The target is the small ribosomal subunit protein uS7 domain-containing protein from Malassezia.

Target sequence: MLPGQSSLNVNSISGKSASFMYSPAALPPRQDPLLHFLVNLLMRDGKKASAERYVADMLSEMARLTNKDPLPLVYEAVELAKPLLRMQTRKQGGKSLQVPMPLNERQSTRRALKWIIQASDRRADRAISRRLAVEMLAILEGNSSVLSRRDEQHKVGTINRANASVRI

Starting minibinder sequence: MSEEYIREIEEYIKFLKEWYEKEKDPDVRKAIFKLTIMLVKLLAIIKDYNELEKLGFSEEFLKEVRKKIEEAEKEVEKLEKELEKLLQ

Structure prediction before any mutation:
Amino acid sequence: MLPGQSSLNVNSISGKSASFMYSPAALPPRQDPLLHFLVNLLMRDGKKASAERYVADMLSEMARLTNKDPLPLVYEAVELAKPLLRMQTRKQGGKSLQVPMPLNERQSTRRALKWIIQASDRRADRAISRRLAVEMLAILEGNSSVLSRRDEQHKVGTINRANASVRI
Amino acid sequence: MSEEYIREIEEYIKFLKEWYEKEKDPDVRKAIFKLTIMLVKLLAIIKDYNELEKLGFSEEFLKEVRKKIEEAEKEVEKLEKELEKLLQ
């Protein structure tokens, strides 16, 4: 369906240029499911308000650094970071086998977000919000260890591809 | 999945990102955003499918990945129609 869709003519809009003006009213609502998921993964000791502040500050920092709406940038970074598969141990004939299994949407998103948080913690920036912002932008630029980690997990699946005949 | 299909999706994403930055109507901006992210997701799954096929993963595993591609394509179509309706 996508190829040959003619509802939008991509070539007719090119040539217009304007910087995105950061607007506080454009900050994502608390109801955004991806940001909510990130808040829950950042939350410690039941302090949800603190985690919400870190995410809001991360978005503000991303907007400051890029002069663009930060919410689409977060979504894209997470999509790029998501692994497709995980390895699951199965027993067959008394042996343990490593079988590559596809991840569902929530599982892949959780892994991407956890990897992003972990990678951000290694950065030298003082504020957690800035570490997260810079990490998200590094993913978009192709310069994050999160992308290497994703590739390594897929590479493990490749090594075990003889076991990939397991039915789902 | 052909390199031509991938290139078309990449160009579509680029167009939508440029439009998003210029669009001021919040309802239209939200529709562009949803469509853009679904296309990014679709592109990522297609690239993964091609890599796994090249590596010789089983047809049964690849069929599951193709189902995800088809689901994303249907959602893209739905989101395109929603955007078109806002532009009437």

All structures and changes in binding described here were predicted computationally, and none was checked by measurement.

The first candidate carried E21K, in helix 1 of the binder, where the glutamate had rested against target K68. Predicted binding was much weaker than for the starting design, which remained the baseline. The new lysine made only a backbone-to-backbone hydrogen bond with target A18, and farther away, binder V40 and L52 lost their contacts with target E79 and L84, respectively. Placing a positive charge beside a target lysine probably caused repulsion that disturbed the wider fit.

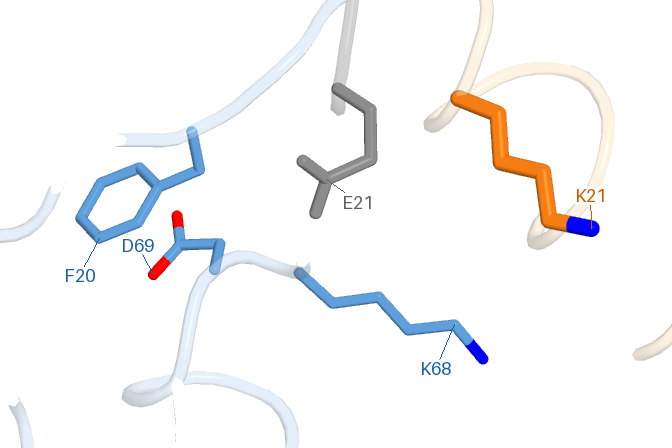
E21K is shown with the old side chain in gray, the new one in orange, and target F20, K68 and D69 in blue. Dashes in these pictures mark polar contacts in a single prediction; the discussion ignores those that don't recur across predictions.

The second candidate was Y12F+F61R. Binder Y12, in helix 1, had touched target L2, while F61, in helix 3, had lain against target M101 and P102. The pair was predicted to impair binding severely and was dropped. The binder could not be placed reliably, so there were no new contacts to read. A charged arginine may have suited that nonpolar surface poorly, but its effect could not be separated from the loss of the tyrosine hydroxyl.

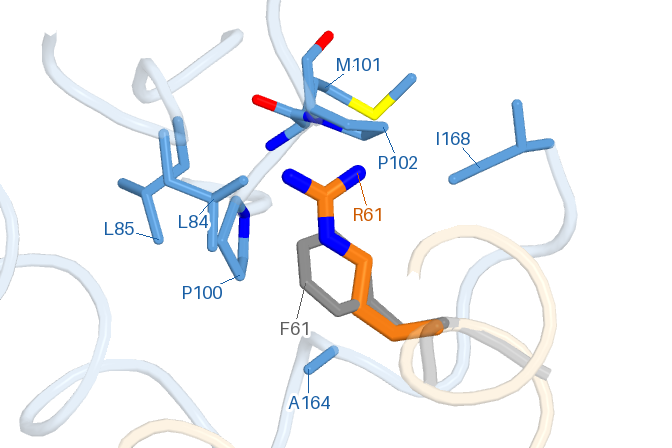
F61R is shown with the variant laid onto the earlier pose, near target L84, L85, P100, M101 and P102.

Next came E80K, at a helix 3 glutamate that had contacted target Q5 and hydrogen-bonded to it. Expected affinity was about the same, and the baseline was kept. The binder shifted, and the lysine found no lasting partner on the target, which suggested that the original hydrogen bond contributed little.

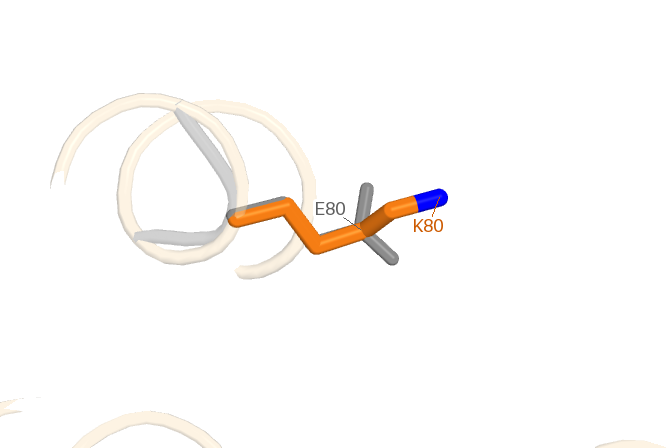
E80K is shown with the old binder laid onto the new pose and no target residue close enough to draw.

D48R reversed a charge in helix 2, where the aspartate had touched target L84 and formed a salt bridge with target R150. This candidate was predicted to bind about as well as the baseline and was not adopted. The arginine kept the contact with target L84 and reached target H154, although its charge now lay near target R150. The extra packing of the longer side chain may have offset the poorer electrostatics.

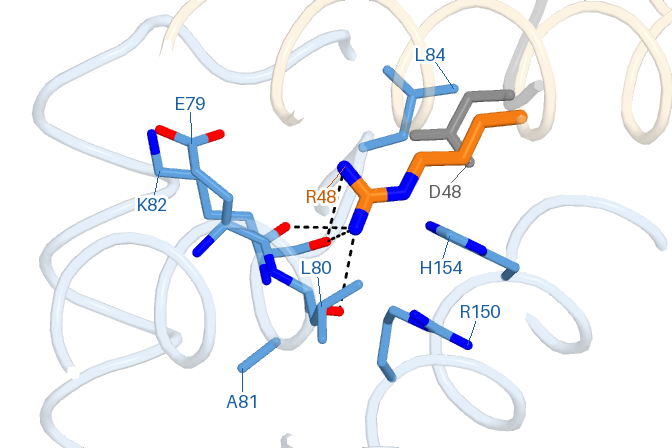
D48R is shown among target residues including L84, R150 and H154.

Y5F+K68Y altered two binder residues at the edge of the interface: Y5 in helix 1 had grazed target L2, and K68 in helix 3 had just reached target L103 and N104. The combination was expected to reduce affinity sharply, so it was discarded. Binder F5 had no persistent contact, and Y68 only brushed target L103. Such small contact changes did not explain the result.

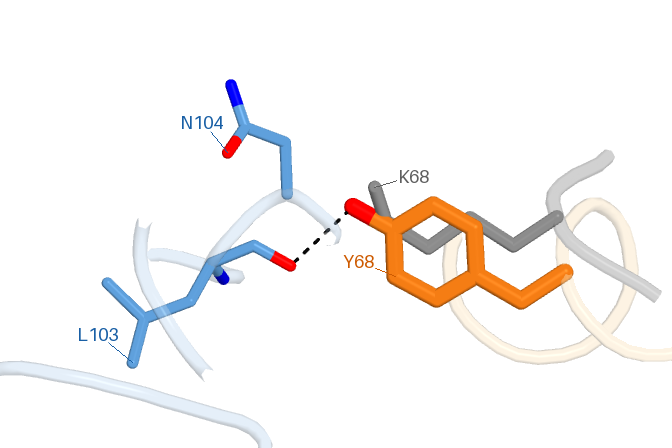
The binder mutation K68Y is shown beside target L103 and N104.

K41I replaced a helix 2 lysine that had lain against target E79 and formed salt bridges with target E79 and E105, despite the like charge of target K82 nearby. It was predicted to bind far worse, and the lysine stayed. No dependable binding arrangement emerged. The likely cost was that isoleucine, being short, branched and uncharged, could not pair with either glutamate.

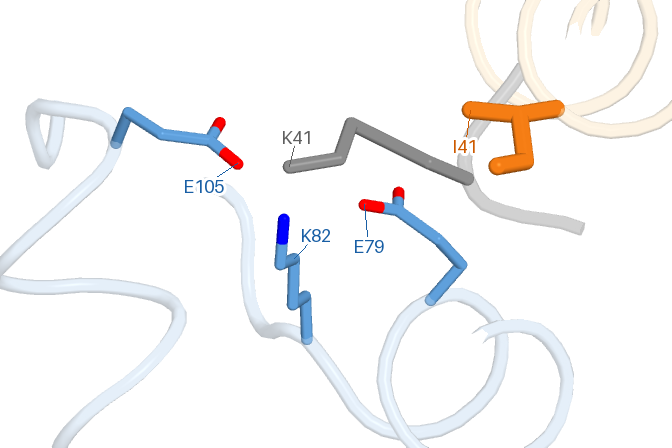
K41I is shown with target E79, K82 and E105.

The next candidate, Y20R, changed a helix 1 tyrosine that had hydrogen-bonded to target D69 and sat against both it and target P72. Predicted binding was far weaker, and the baseline stood. The modelled placement was too uncertain to assign contacts. Although arginine can pair with an aspartate, it apparently could not replace a ring that covered the proline while holding a hydroxyl in position.

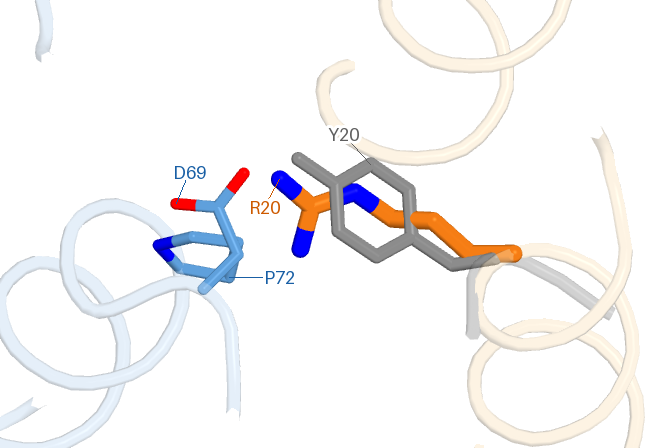
Y20R is shown near target D69 and P72, with the variant laid onto the earlier pose.

K22E+K41E made two binder lysines acidic. K22, in helix 1, had no regular contact with the target, whereas K41 had bridged target E79 and E105. Together the mutations were predicted to impair binding greatly, and neither was kept. The complex again had no trustworthy pose. Repulsion between binder E41 and the two target glutamates was a plausible cause, consistent with K41I, though K22E could also have contributed.

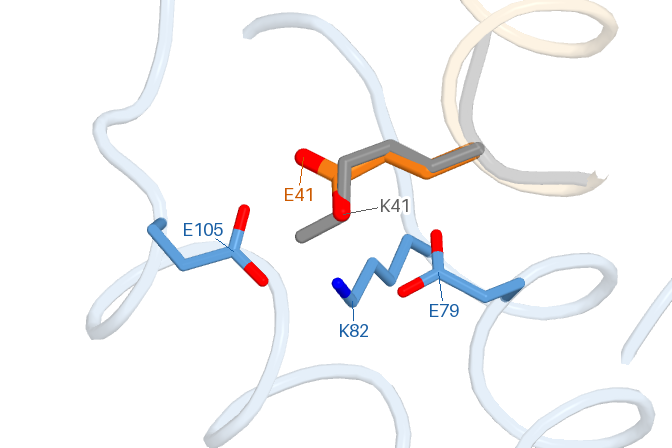
K41E is shown near target E79, K82 and E105, with the variant laid onto the earlier pose.

L52F enlarged a helix 2 residue that had touched only target L84. It was predicted to improve binding, and this candidate became the baseline. The phenylalanine kept that contact and extended to target L85 and H154. As the binder resettled, its I37 gained a contact with target E79 and its F61 lost one with target P102. The broader ring probably covered this largely nonpolar patch more completely than leucine had.

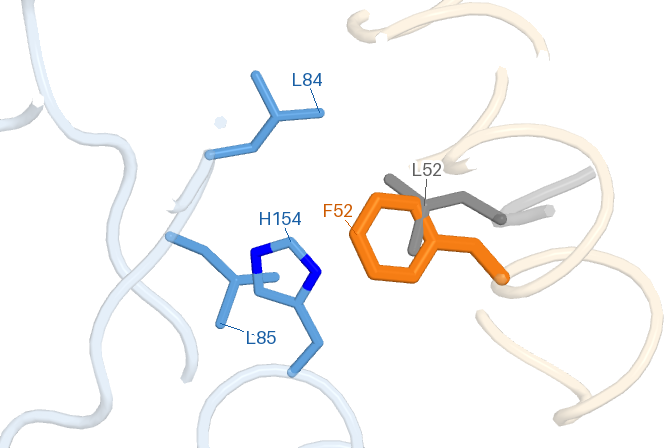
L52F is shown with target L84, L85 and H154.

K41R was then made on the L52F baseline, where the lysine touched target E79, formed a salt bridge with target E105 and lay near target K82. Predicted binding was essentially unchanged, so the mutation was left out. In a shifted pose, the arginine formed salt bridges with both glutamates, and binder R29 picked up a contact with target F20. Either positive side chain seemed adequate here, with no evident reward for the added bridge.

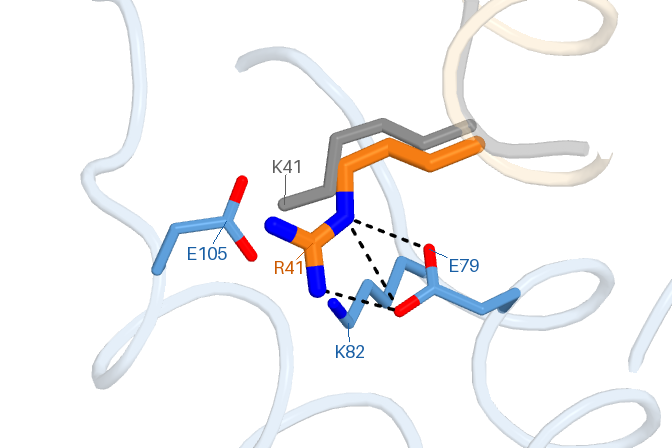
K41R is shown in the L52F background with target E79, K82 and E105.

L43A+F57Y followed. Binder L43, in helix 2, had made no sustained target contact, while F57, in the loop between helices 2 and 3, had rested on target G157 and T158. The pair was expected to enhance affinity, and both mutations joined the baseline. Binder A43 still had no regular partner, but Y57 added packing against target L85, P100 and R161 and hydrogen bonds to the backbone of target H154, G157 and T158. Tyrosine plausibly suited the site by keeping an aromatic ring while offering a hydroxyl to the backbone, although it was never tested apart from L43A.

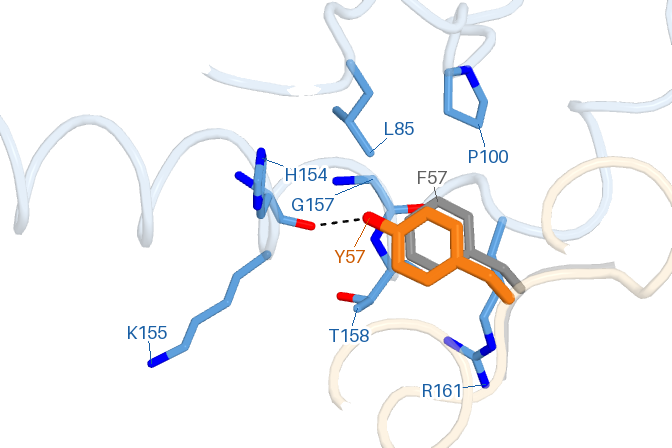
F57Y is shown among target residues including L85, P100, H154, G157, T158 and R161.

K41R was tried on this updated baseline, with the lysine still lying against target E79 and paired with target E105. The candidate was predicted to bind about equally well and was set aside. Arginine again bridged both glutamates, while binder Y57 lost its packing and hydrogen bond with target T158. The gain and loss may have cancelled, or both may have been minor.

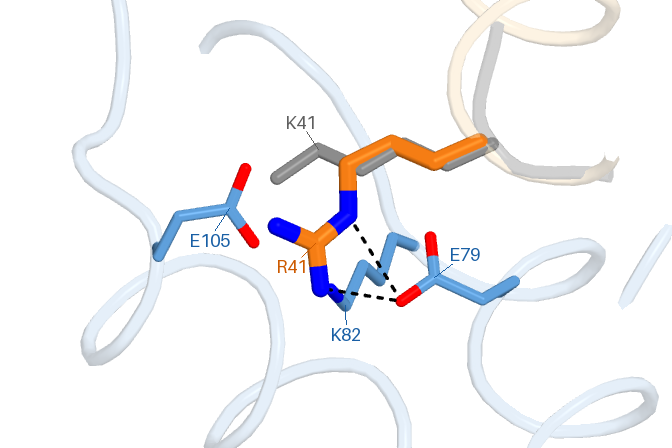
K41R is shown in the L43A+L52F+F57Y background with target E79, K82 and E105.

R29Y+I37Y put two tyrosines into helix 2. Binder R29 had formed a salt bridge with target D69, and I37 had fitted against target Y75, E76 and E79. Predicted binding was weaker, and the baseline was retained. Binder Y29 made a hydrogen bond in place of the salt bridge, and Y37 no longer touched target E76. The pose also moved, giving binder K41 a salt bridge to target E79 but costing Y57 its hydrogen bond to target T158. Either the lost charge pair or a poorer fit of the bulky ring at position 37 could have been responsible.

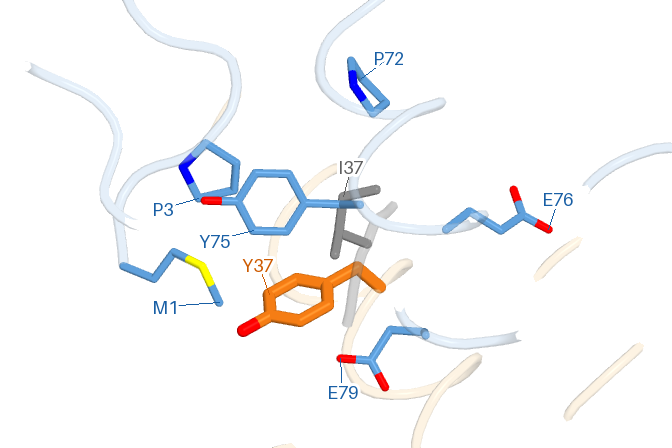
I37Y is shown with nearby target residues including P72, Y75, E76 and E79.

In K30Y+F61I, the helix 2 lysine had lacked a stable target contact, and the helix 3 phenylalanine had, in the current baseline, touched target L85, P102 and A164. This candidate was predicted to bind better, and both mutations were carried forward. Binder Y30 made no consistent contact either, while I61 lay against target L85, P100 and P102. With the accompanying shift, binder V65 reached target L84 and Y57 lost its hydrogen bond to target T158. The smaller, still hydrophobic isoleucine may have let helix 3 settle more snugly, but a contribution from K30Y could not be excluded.

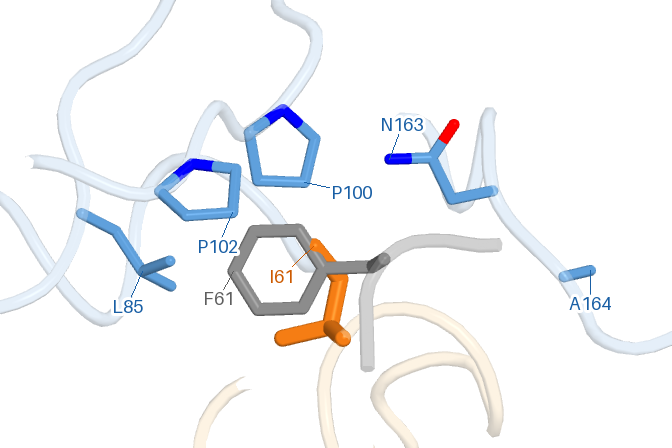
F61I is shown with target L85, P100, P102, N163 and A164.

On that baseline, K41R once more replaced a lysine that touched target E79 and paired with target E105. Expected affinity hardly changed, and the lysine was kept. The binder shifted and the arginine bridged both glutamates, still close to the like charge of target K82. This supported the inference that positive charge mattered more here than which side chain supplied it.

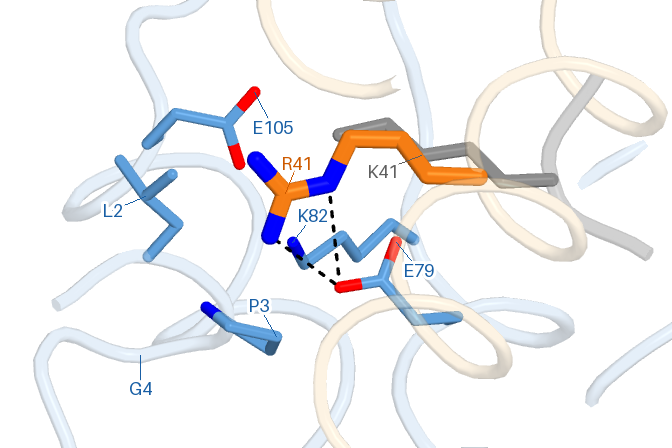
K41R is shown in the background containing K30Y+F61I, with target residues including E79, K82 and E105.

The best design overall was therefore K30Y+L43A+L52F+F57Y+F61I. Its predicted binding was much stronger than that of the starting design, and its interface was modelled with confidence.

Final minibinder sequence: MSEEYIREIEEYIKFLKEWYEKEKDPDVRYAIFKLTIMLVKLAAIIKDYNEFEKLGYSEEILKEVRKKIEEAEKEVEKLEKELEKLLQ

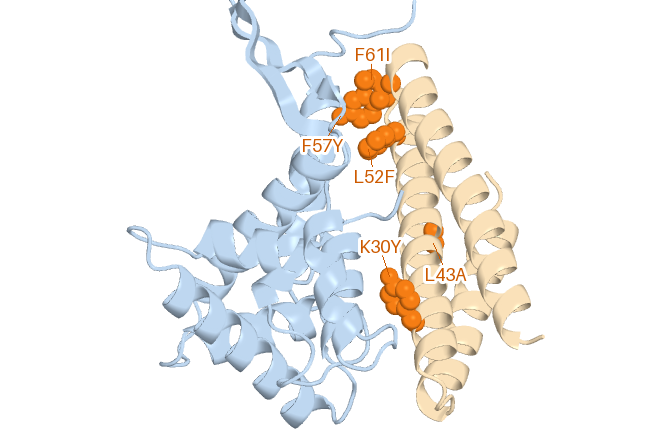
The whole final complex is shown with the target in pale blue, the binder in pale orange and the side chains that differ from the start as orange spheres.

For this target, the predictions favored close, mostly hydrophobic coverage of the surface around target L84, L85, P100, P102 and H154 to T158. On the binder, that meant phenylalanine at 52, a ring with a hydroxyl at 57 and a compact nonpolar side chain at 61, supported by I45 and V65. Only L52F was shown to help on its own, since the mutations at 57 and 61 came with L43A and K30Y.

Along the target stretch from K68 to L80, the favored binder kept tyrosine at 20, glutamate at 21, nonpolar F33, I37 and V40, and positive K17 and R29 opposite target E76 and D69. Binder position 41 called for lysine or arginine facing target E79 and E105, whereas positions 48 and 80 tolerated charge reversal. The predictions argued against removing the positive charge at 41 or introducing one at 20 or 21. They also disfavored Y12F+F61R, Y5F+K68Y and R29Y+I37Y, although only as pairs.